# Substitutions in a helical minibinder against an iron-containing alcohol dehydrogenase

The starting design is a 93-residue minibinder that lays its first and third helices against a largely helical surface of its target, an iron-containing alcohol dehydrogenase. All structures and binding effects described here are computed and await experimental confirmation.

Target sequence: MPHKFIASGFGDVVAKYTAVRDWRLAHLLSGEYYGEYTANQSKTCVEMVMRKSEEIGQGTKEGVRTLTEALVNCGLLIGIAGTSRPCSGSEHLFSHALDLVANFPALHGAEVGVGTIMMAYLHDGDWQRIRECLINAGAPVTAKQLGVSEQNLLKSLTMTASIRQERYTILGERGLTEKAAYNLAKNTGVI

Starting binder sequence: NDEEAFDNARSALEVLYELYERDPEIKKDKEAKKLLKEILAILSGGDDDFDFDIDDDDFEKIFEKFGDFTDEDYEEYKKNPELLKKLIKELLN

The predicted pose of the binder on its target:
């Protein structure tokens, strides 16, 4: 079995890719505080672990040290920013929705990794590279690999915007319709 | 929020634990000990007032203790980080 906690930790760092983009969007649309320093440090953590996705997936000492340092740094950024925005966005809201719908079906980082693929697609980000890096790290990239039915995956997507309504993200105020959720999950290969 | 910082630090702890399982000699690694101390500070609610460095034996004690933790234990400490801080201080003193 691949390194379950290492793969989950990798997904948790990669999630910052979409978290920062959601944060910037909220800033642009509503004037919410956006800490450029903490946002850039969060992006740096993402970039560093993605560059080492194969080493991390192999569980090398250097790869795992880099991943551990990224996780610690991201945790400290929340304190510096005074908000979890640099570390938690629509991908985390998806994980919370999935936990409610499917009763905690997988490790946190595994869930947010899959969420990041889909939210990066919506952000017009490099979702294909994110998916590839998650695979290299041994993390799940499909609903089936998460142990989640297609029905529960899609229900979770439609619920995501309602999880924390005060936190504006790429999903907006009203979130995804059932048809949009299906298309998103299908187009990203998550189902 | 503070629960997101806790979850991040838990992930870091779990990652470091998987490395420790494969290479127990990291308990002697100065940087690994520094990382563990930072992880524990975050788990304990930030504002770390631990007055000591983690030595090789402390490193071992921490992972033996946290190895017994269930998801429910983590949820309890996430809501009550002062209880975790007290546990760590007692374990290492």
């Amino acid at each position: 079995m691949p390194h379950k906690f290492i793969a989950s930790g990798f997904g948790d760092v990669v999630a910052k890719y979409t978290a920062v983009r959601d944060w910037r969007l909220a800033h642009l649309l509503s004037g919410e505080y956006y800490g450029e320093y903490t946002a850039n440090q969060s992006k740096t953590c993402v970039e560093m672990v993605m560059r080492k996705s194969e080493e991390i997936g192999q569980g090398t000492k250097e790869g795992v040290r880099t991943l551990t340092e990224a996780l610690v740094n991201c945790g400290l950024l929340i304190g510096i920013a005074g908000t979890s925005r640099p570390c938690s966005g629509s991908e985390h809201l998806f994980s919370h929705a999935l936990d409610l719908v499917a009763n905690f079906p997988a490790l946190h980082g595994a869930e947010v990794g899959v969420g990041t693929i889909m939210m990066a697609y919506l952000h017009d980000g490099d979702w294909q590279r994110i998916r590839e890096c998650l695979i290299n790290a041994g993390a799940p990239v499909t609903a089936k690999q998460l142990g989640v039915s297609e029905q529960n995956l899609l229900k979770s997507l439609t619920m995501t915007a309602s999880i924390r309504q005060e936190r504006y993200t790429i999903l907006g105020e009203r979130g995804l319709t059932e048809k949009a959720a299906y298309n998103l999950a299908k187009n990203t290969g998550v189902i | 929020n503070d629960e997101e910082a806790f979850d991040n630090a838990r992930s870091a702890l779990e990652v470091l634990y998987e490395l420790y399982e494969r290479d127990p000699e990291i308990k002697k690694d100065k940087e690994a000990k520094k990382l563990l101390k930072e992880i524990l500070a975050i788990l304990s609610g930030g504002d770390d007032d631990f007055d000591f460095d983690i030595d090789d034996d402390d490193f071992e004690k921490i992972f033996e203790k946290f190895g017994d933790f269930t998801d429910e234990d983590y949820e309890e400490y996430k809501k009550n980080p002062e209880l975790l801080k007290k546990l760590i201080k007692e374990l290492l003193n």

Helix 1 supplies most of the interface. Binder E4 and A5 rest on target S84 and I78, while binder N8 and S11 hydrogen-bond to target K16 and D12. Binder A12, E14, V15 and L19 cover a hydrophobic strip that includes target F5, I6, V64, L67 and L71. Binder E18 hydrogen-bonds to the backbone of target K4, F5 and I6, and binder R22 to target H3 and the G59 backbone. From helix 3, binder L35, I39 and I42 lie along target T68, E69, V72 and L76.

Each mutant is built on and compared with the template, meaning the best design so far.

## D7P+E18P+D29A

With D7P+E18P+D29A in this binder, predicted binding to the target drops sharply. The mutant cannot be placed reliably on the target. Binder D7 and D29 have no stable contacts to lose, but E18P removes the carboxylate that engages the target backbone, and both prolines probably distort helix 1. The individual effects cannot be separated, and the starting design remains the template.

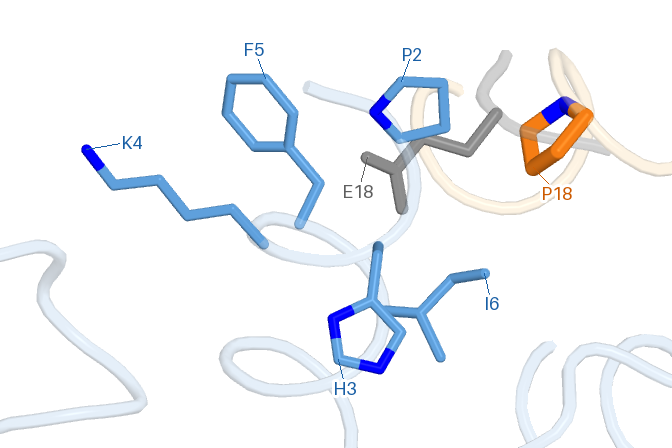
Binder E18P beside target H3, K4, F5 and I6, with the old side chain in gray, the new one in orange and target residues in blue. The close-ups each come from a single predicted structure, whose polar contacts are dashed; only those that persist from model to model count as bonds in the text.

## E4K+E18M+R22Y

E4K+E18M+R22Y is predicted to be strongly affinity-reducing. Again no dependable bound arrangement emerges, so any explanation rests on the old contacts. Methionine cannot reproduce the hydrogen bonds of binder E18, tyrosine may not reach target H3 and G59 as arginine does, and E4K reverses a charge beside target S84. Any of these could contribute, and none is kept.

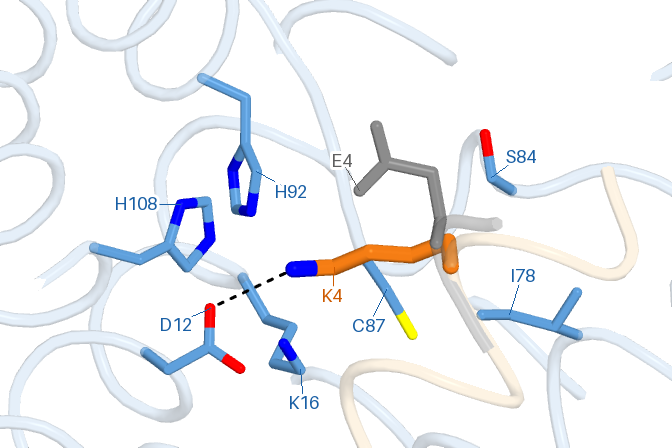
Binder E4K with target D12, K16, I78, S84 and C87.

## N8E

Against the target, the N8E form is expected to perform on a par with the template. The hydrogen bond to target K16 becomes a salt bridge, and the glutamate touches target C74 as well as G75, but its charge lies close to that of target D12. Binder Y17 gains contact with target F5, while binder S11, E18 and R22 lose hydrogen bonds to target D12, K4 and H3, respectively. Gains and losses appear to cancel, and the template is unchanged.

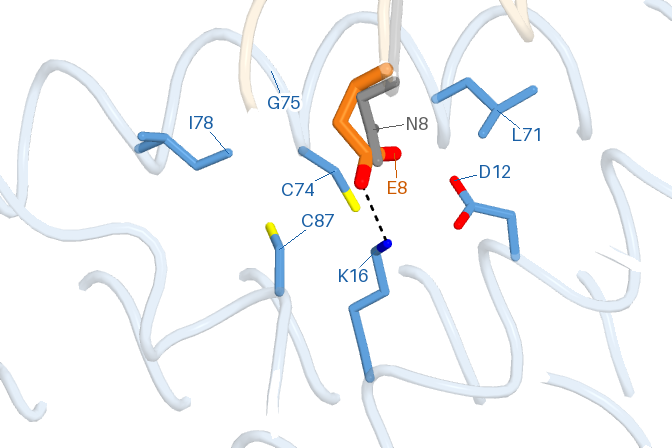
Binder N8E with target D12, K16, C74 and G75.

## E4D+V15A+A32L

Modelled binding to the target under E4D+V15A+A32L is improved. The shorter binder D4 adds a hydrogen bond to target S84. Binder A15 keeps valine's contact with target I6 but gives up L67. In helix 3, binder L32 reaches target K61 and R65, which alanine does not, plausibly by lying against their aliphatic stems. Binder D29 also settles against target K61, while binder N8 leaves target G75. No single substitution can be credited, and all three pass into the new template.

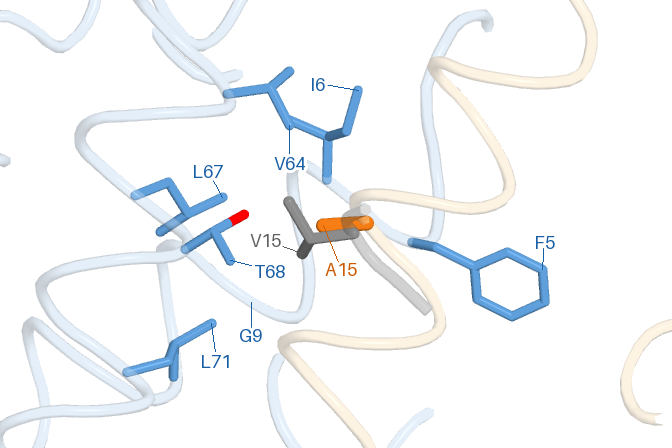
Binder V15A among target F5, I6, V64, L67 and L71.

## L83A

If L83A is made in this binder, predicted binding stays put. The position lies in helix 6, where neither leucine nor alanine holds a contact with the target. The template retains leucine.

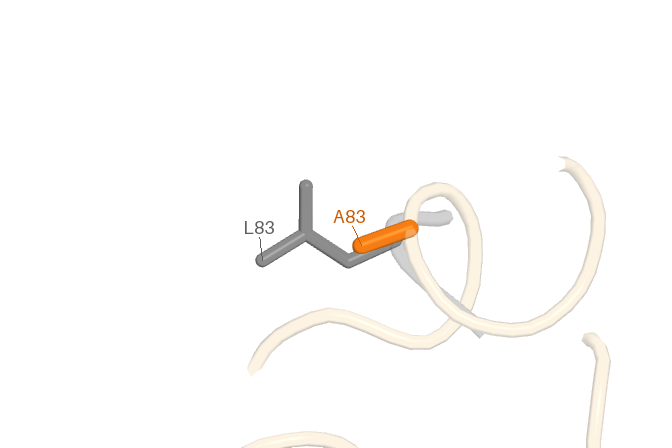
Binder L83A, with no target residue near enough to draw.

## N8E on the E4D+V15A+A32L template

In this background, N8E is computed to be affinity-enhancing. Binder E8 again forms a salt bridge with target K16 and rests on target C74 and G75, near the like charge of D12. Binder S11 again loses its hydrogen bond to target D12, but this time E18 and R22 lose nothing, and binder N1 engages target T83 and the backbone of G82 and S84.

The G75 contact is also a gain here, since N8 lacks it in this template. These differences may explain why a previously neutral substitution now helps. N8E joins the template.

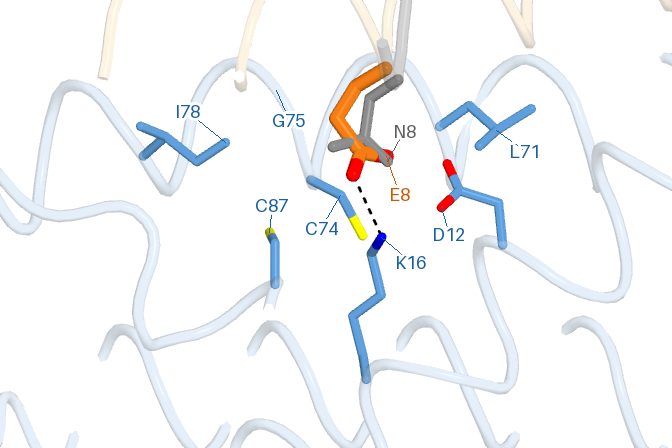
Binder N8E with target D12, K16, L71, C74 and G75.

## K33R

The K33R form is predicted to match the template against the target. Although binder position 33 adjoins L32 in helix 3, neither basic side chain makes a lasting target contact. The substitution is not carried forward.

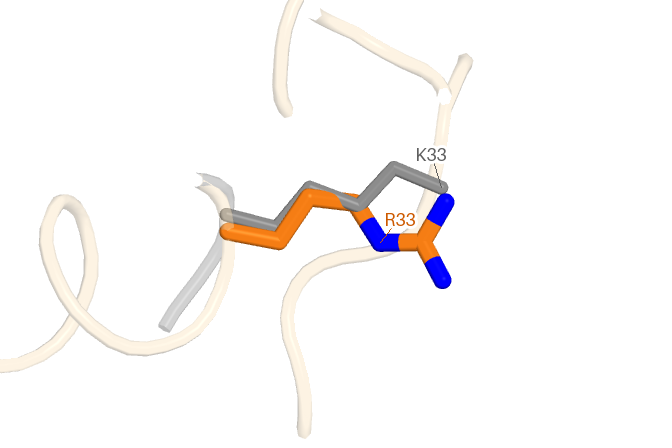
Binder K33R, with no target residue within drawing range.

## D71N

Computed binding under D71N is preserved. Removing this charge in helix 5 leaves the position out of contact with the target. Binder R22 gains a hydrogen bond to the backbone of target Q58, with no evident benefit, and the template keeps D71.

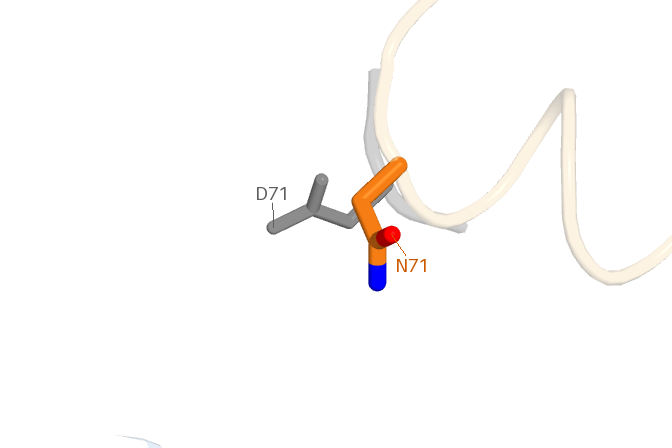
Binder D71N, too far from the target for any of its residues to appear.

## A9G+D48F+E60D

When A9G+D48F+E60D is introduced, expected binding holds level. These binder positions, in helix 1, a loop and helix 4, have no persistent target partners before or after. Binder S11 recovers its hydrogen bond to target D12, while binder N1 loses its bond to the target S84 backbone. The template stands.

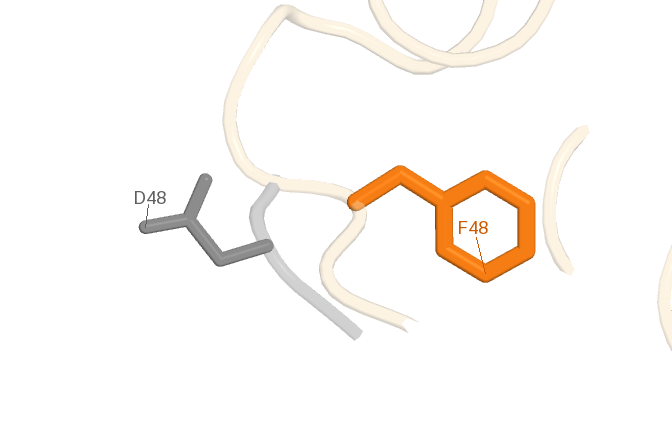
Binder D48F, with no target residue close enough to show.

## A15K

The prediction for A15K is a large reduction in affinity. Binder A15 sits against target I6, whereas the lysine mutant finds no reliable placement. Since both valine and alanine are accommodated here, the likely cause is a long, charged side chain forced into a confined hydrophobic site. Alanine stays.

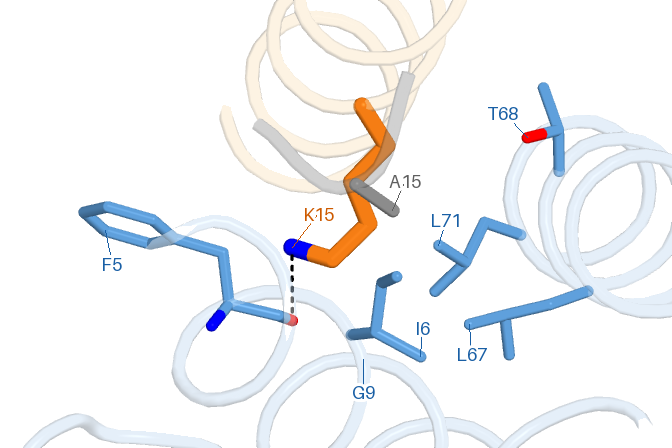
Binder A15K among target F5, I6, G9, L67, T68 and L71.

## E21Q+E25S+D56A

Against the target, the E21Q+E25S+D56A form is modelled as equivalent to the template. The substitutions remove negative charges from helices 1, 2 and 4, at positions that do not steadily engage the target in either form. Binder R22 regains its hydrogen bond to target H3, apparently to little effect, and the mutant is set aside.

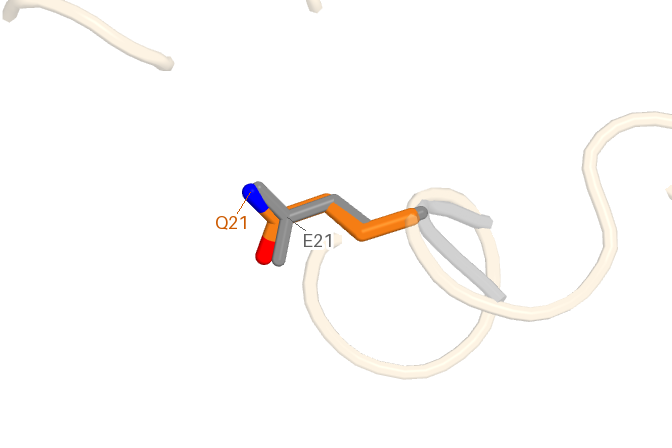
Binder E21Q, with no target residue near enough to include.

## E18M+D29Q+L32D

Predicted binding under E18M+D29Q+L32D is severely impaired. Binder M18 still touches target F5 and I6, but loses target H3 and all of the glutamate's backbone hydrogen bonds. Binder Q29 gives up the packing and salt bridge that D29 makes with target K61. Binder D32 trades leucine's packing against target K61 and R65 for a salt bridge with R65.

The binder also shifts: its D4 reaches target S88 and R164, while its N1, A15 and L35 lose contacts with target G82, I6 and T68. The new salt bridges seem unable to replace the lost anchors, although no one substitution can be blamed. The template is retained.

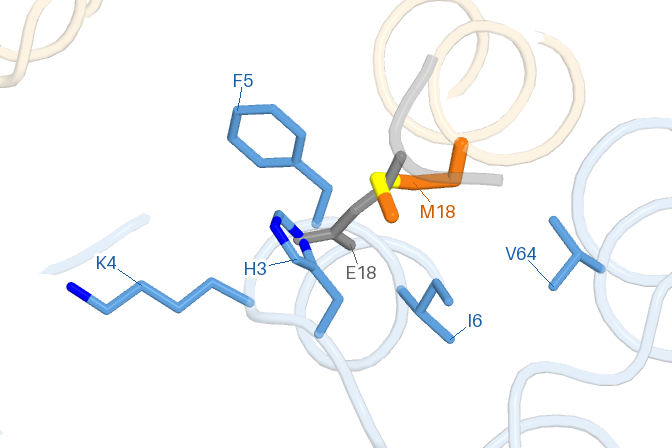
Binder E18M with target H3, K4, F5, I6 and V64.

## I88V

With I88V in this binder, computed binding is essentially unchanged. The substitution trims a helix 6 side chain that lies outside the interface in both forms, and it is not adopted.

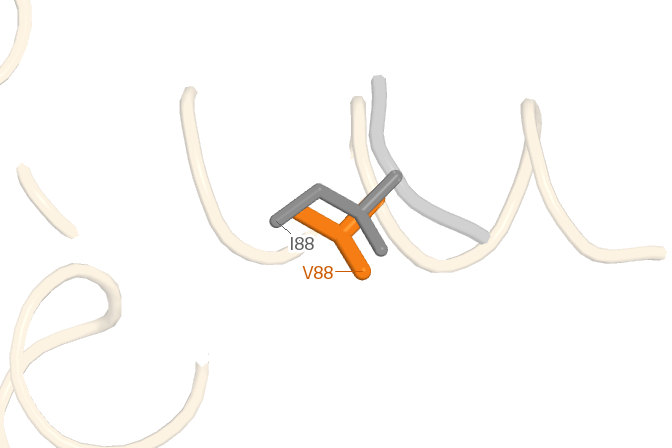
Binder I88V, with no target residue in drawing distance.

## D4L+L19F+I26E

D4L+L19F+I26E is predicted to be affinity-reducing. Binder L4 lies against target I78 and S84 but cannot supply aspartate's hydrogen bond. Binder F19 meets the same target residues as leucine, K61 and V64. In helix 2, binder E26 turns a glancing contact with target K61 into packing and a salt bridge.

Elsewhere, binder S11 and R22 regain hydrogen bonds to target D12 and H3, but binder N1, E8 and L32 lose contacts with target S84, C74 and R65, respectively. Weaker anchoring at target S84 or crowding around target K61 could account for the decline. None of the three is kept.

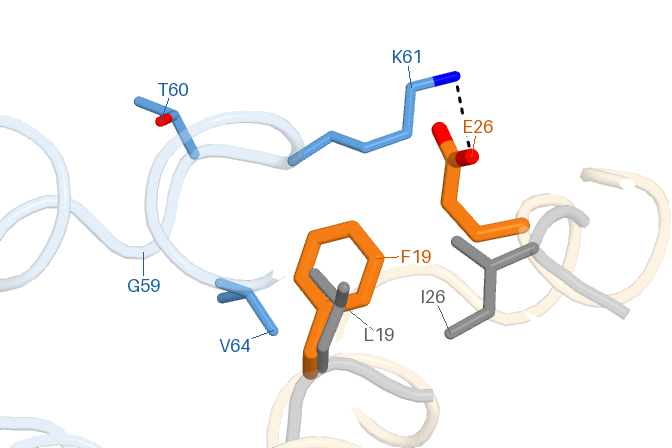
Binder L19F and I26E with target G59, T60, K61 and V64.

## E31R

Against the target, the E31R form is expected to perform worse than the template. Binder E31, in helix 3, only grazes target R65, and its replacement makes no stable contact. The binder moves, bringing its D4 to target S88 and R164 and breaking the contacts of its N1 with target G82, T83 and S84. Repulsion between the new arginine and target R65 is plausible, but the contacts do not establish a cause. E31 is retained.

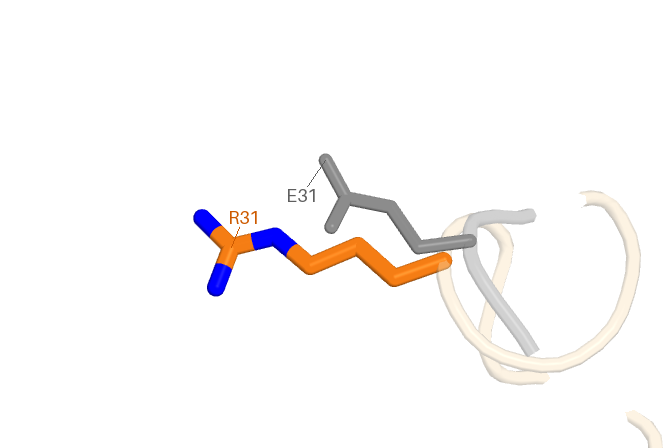
Binder E31R, with the old binder overlaid on the new pose and no target residue near enough to draw.

## E4D+N8E+V15A+A32L

The best design overall carries E4D+N8E+V15A+A32L. Its predicted binding is far better than that of the starting design, and its interface is modelled with confidence.

Final binder sequence: NDEDAFDEARSALEALYELYERDPEIKKDKELKKLLKEILAILSGGDDDFDFDIDDDDFEKIFEKFGDFTDEDYEEYKKNPELLKKLIKELLN

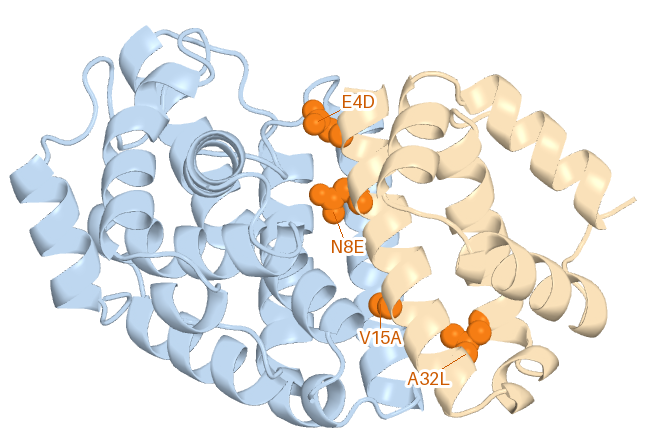
The final complex, with the target in pale blue, the binder in pale orange and the side chains of E4D+N8E+V15A+A32L as orange spheres.

## What the target wants from a binder

The predictions favor a first helix with polar anchors flanking a compact middle. At one end, binder N1 and D4 hydrogen-bond to the target loop around S84, and binder E8 pairs with target K16, a benefit seen only alongside E4D+V15A+A32L. In the middle, the small binder residues A12 and A15 fit against target L71 and I6. At the other end, binder L19 covers target V64, binder E18 caps the backbone of target K4, F5 and I6, and binder R22 reaches target G59. Every mutant lacking E18 fares far worse, although each carries other substitutions too.

Beyond helix 1, the favored design has an acidic D29 beside target K61, and aliphatic side chains at binder positions 32, 35, 39 and 42 along the target helix from K61 to L76. The predictions argue against lysine at binder position 15 and arginine at 31 and, less directly, against prolines in helix 1 or an acid at 32. The substitutions tested outside the interface offer no predicted gain by themselves, and an added salt bridge is no assurance of improvement when established contacts are lost with it.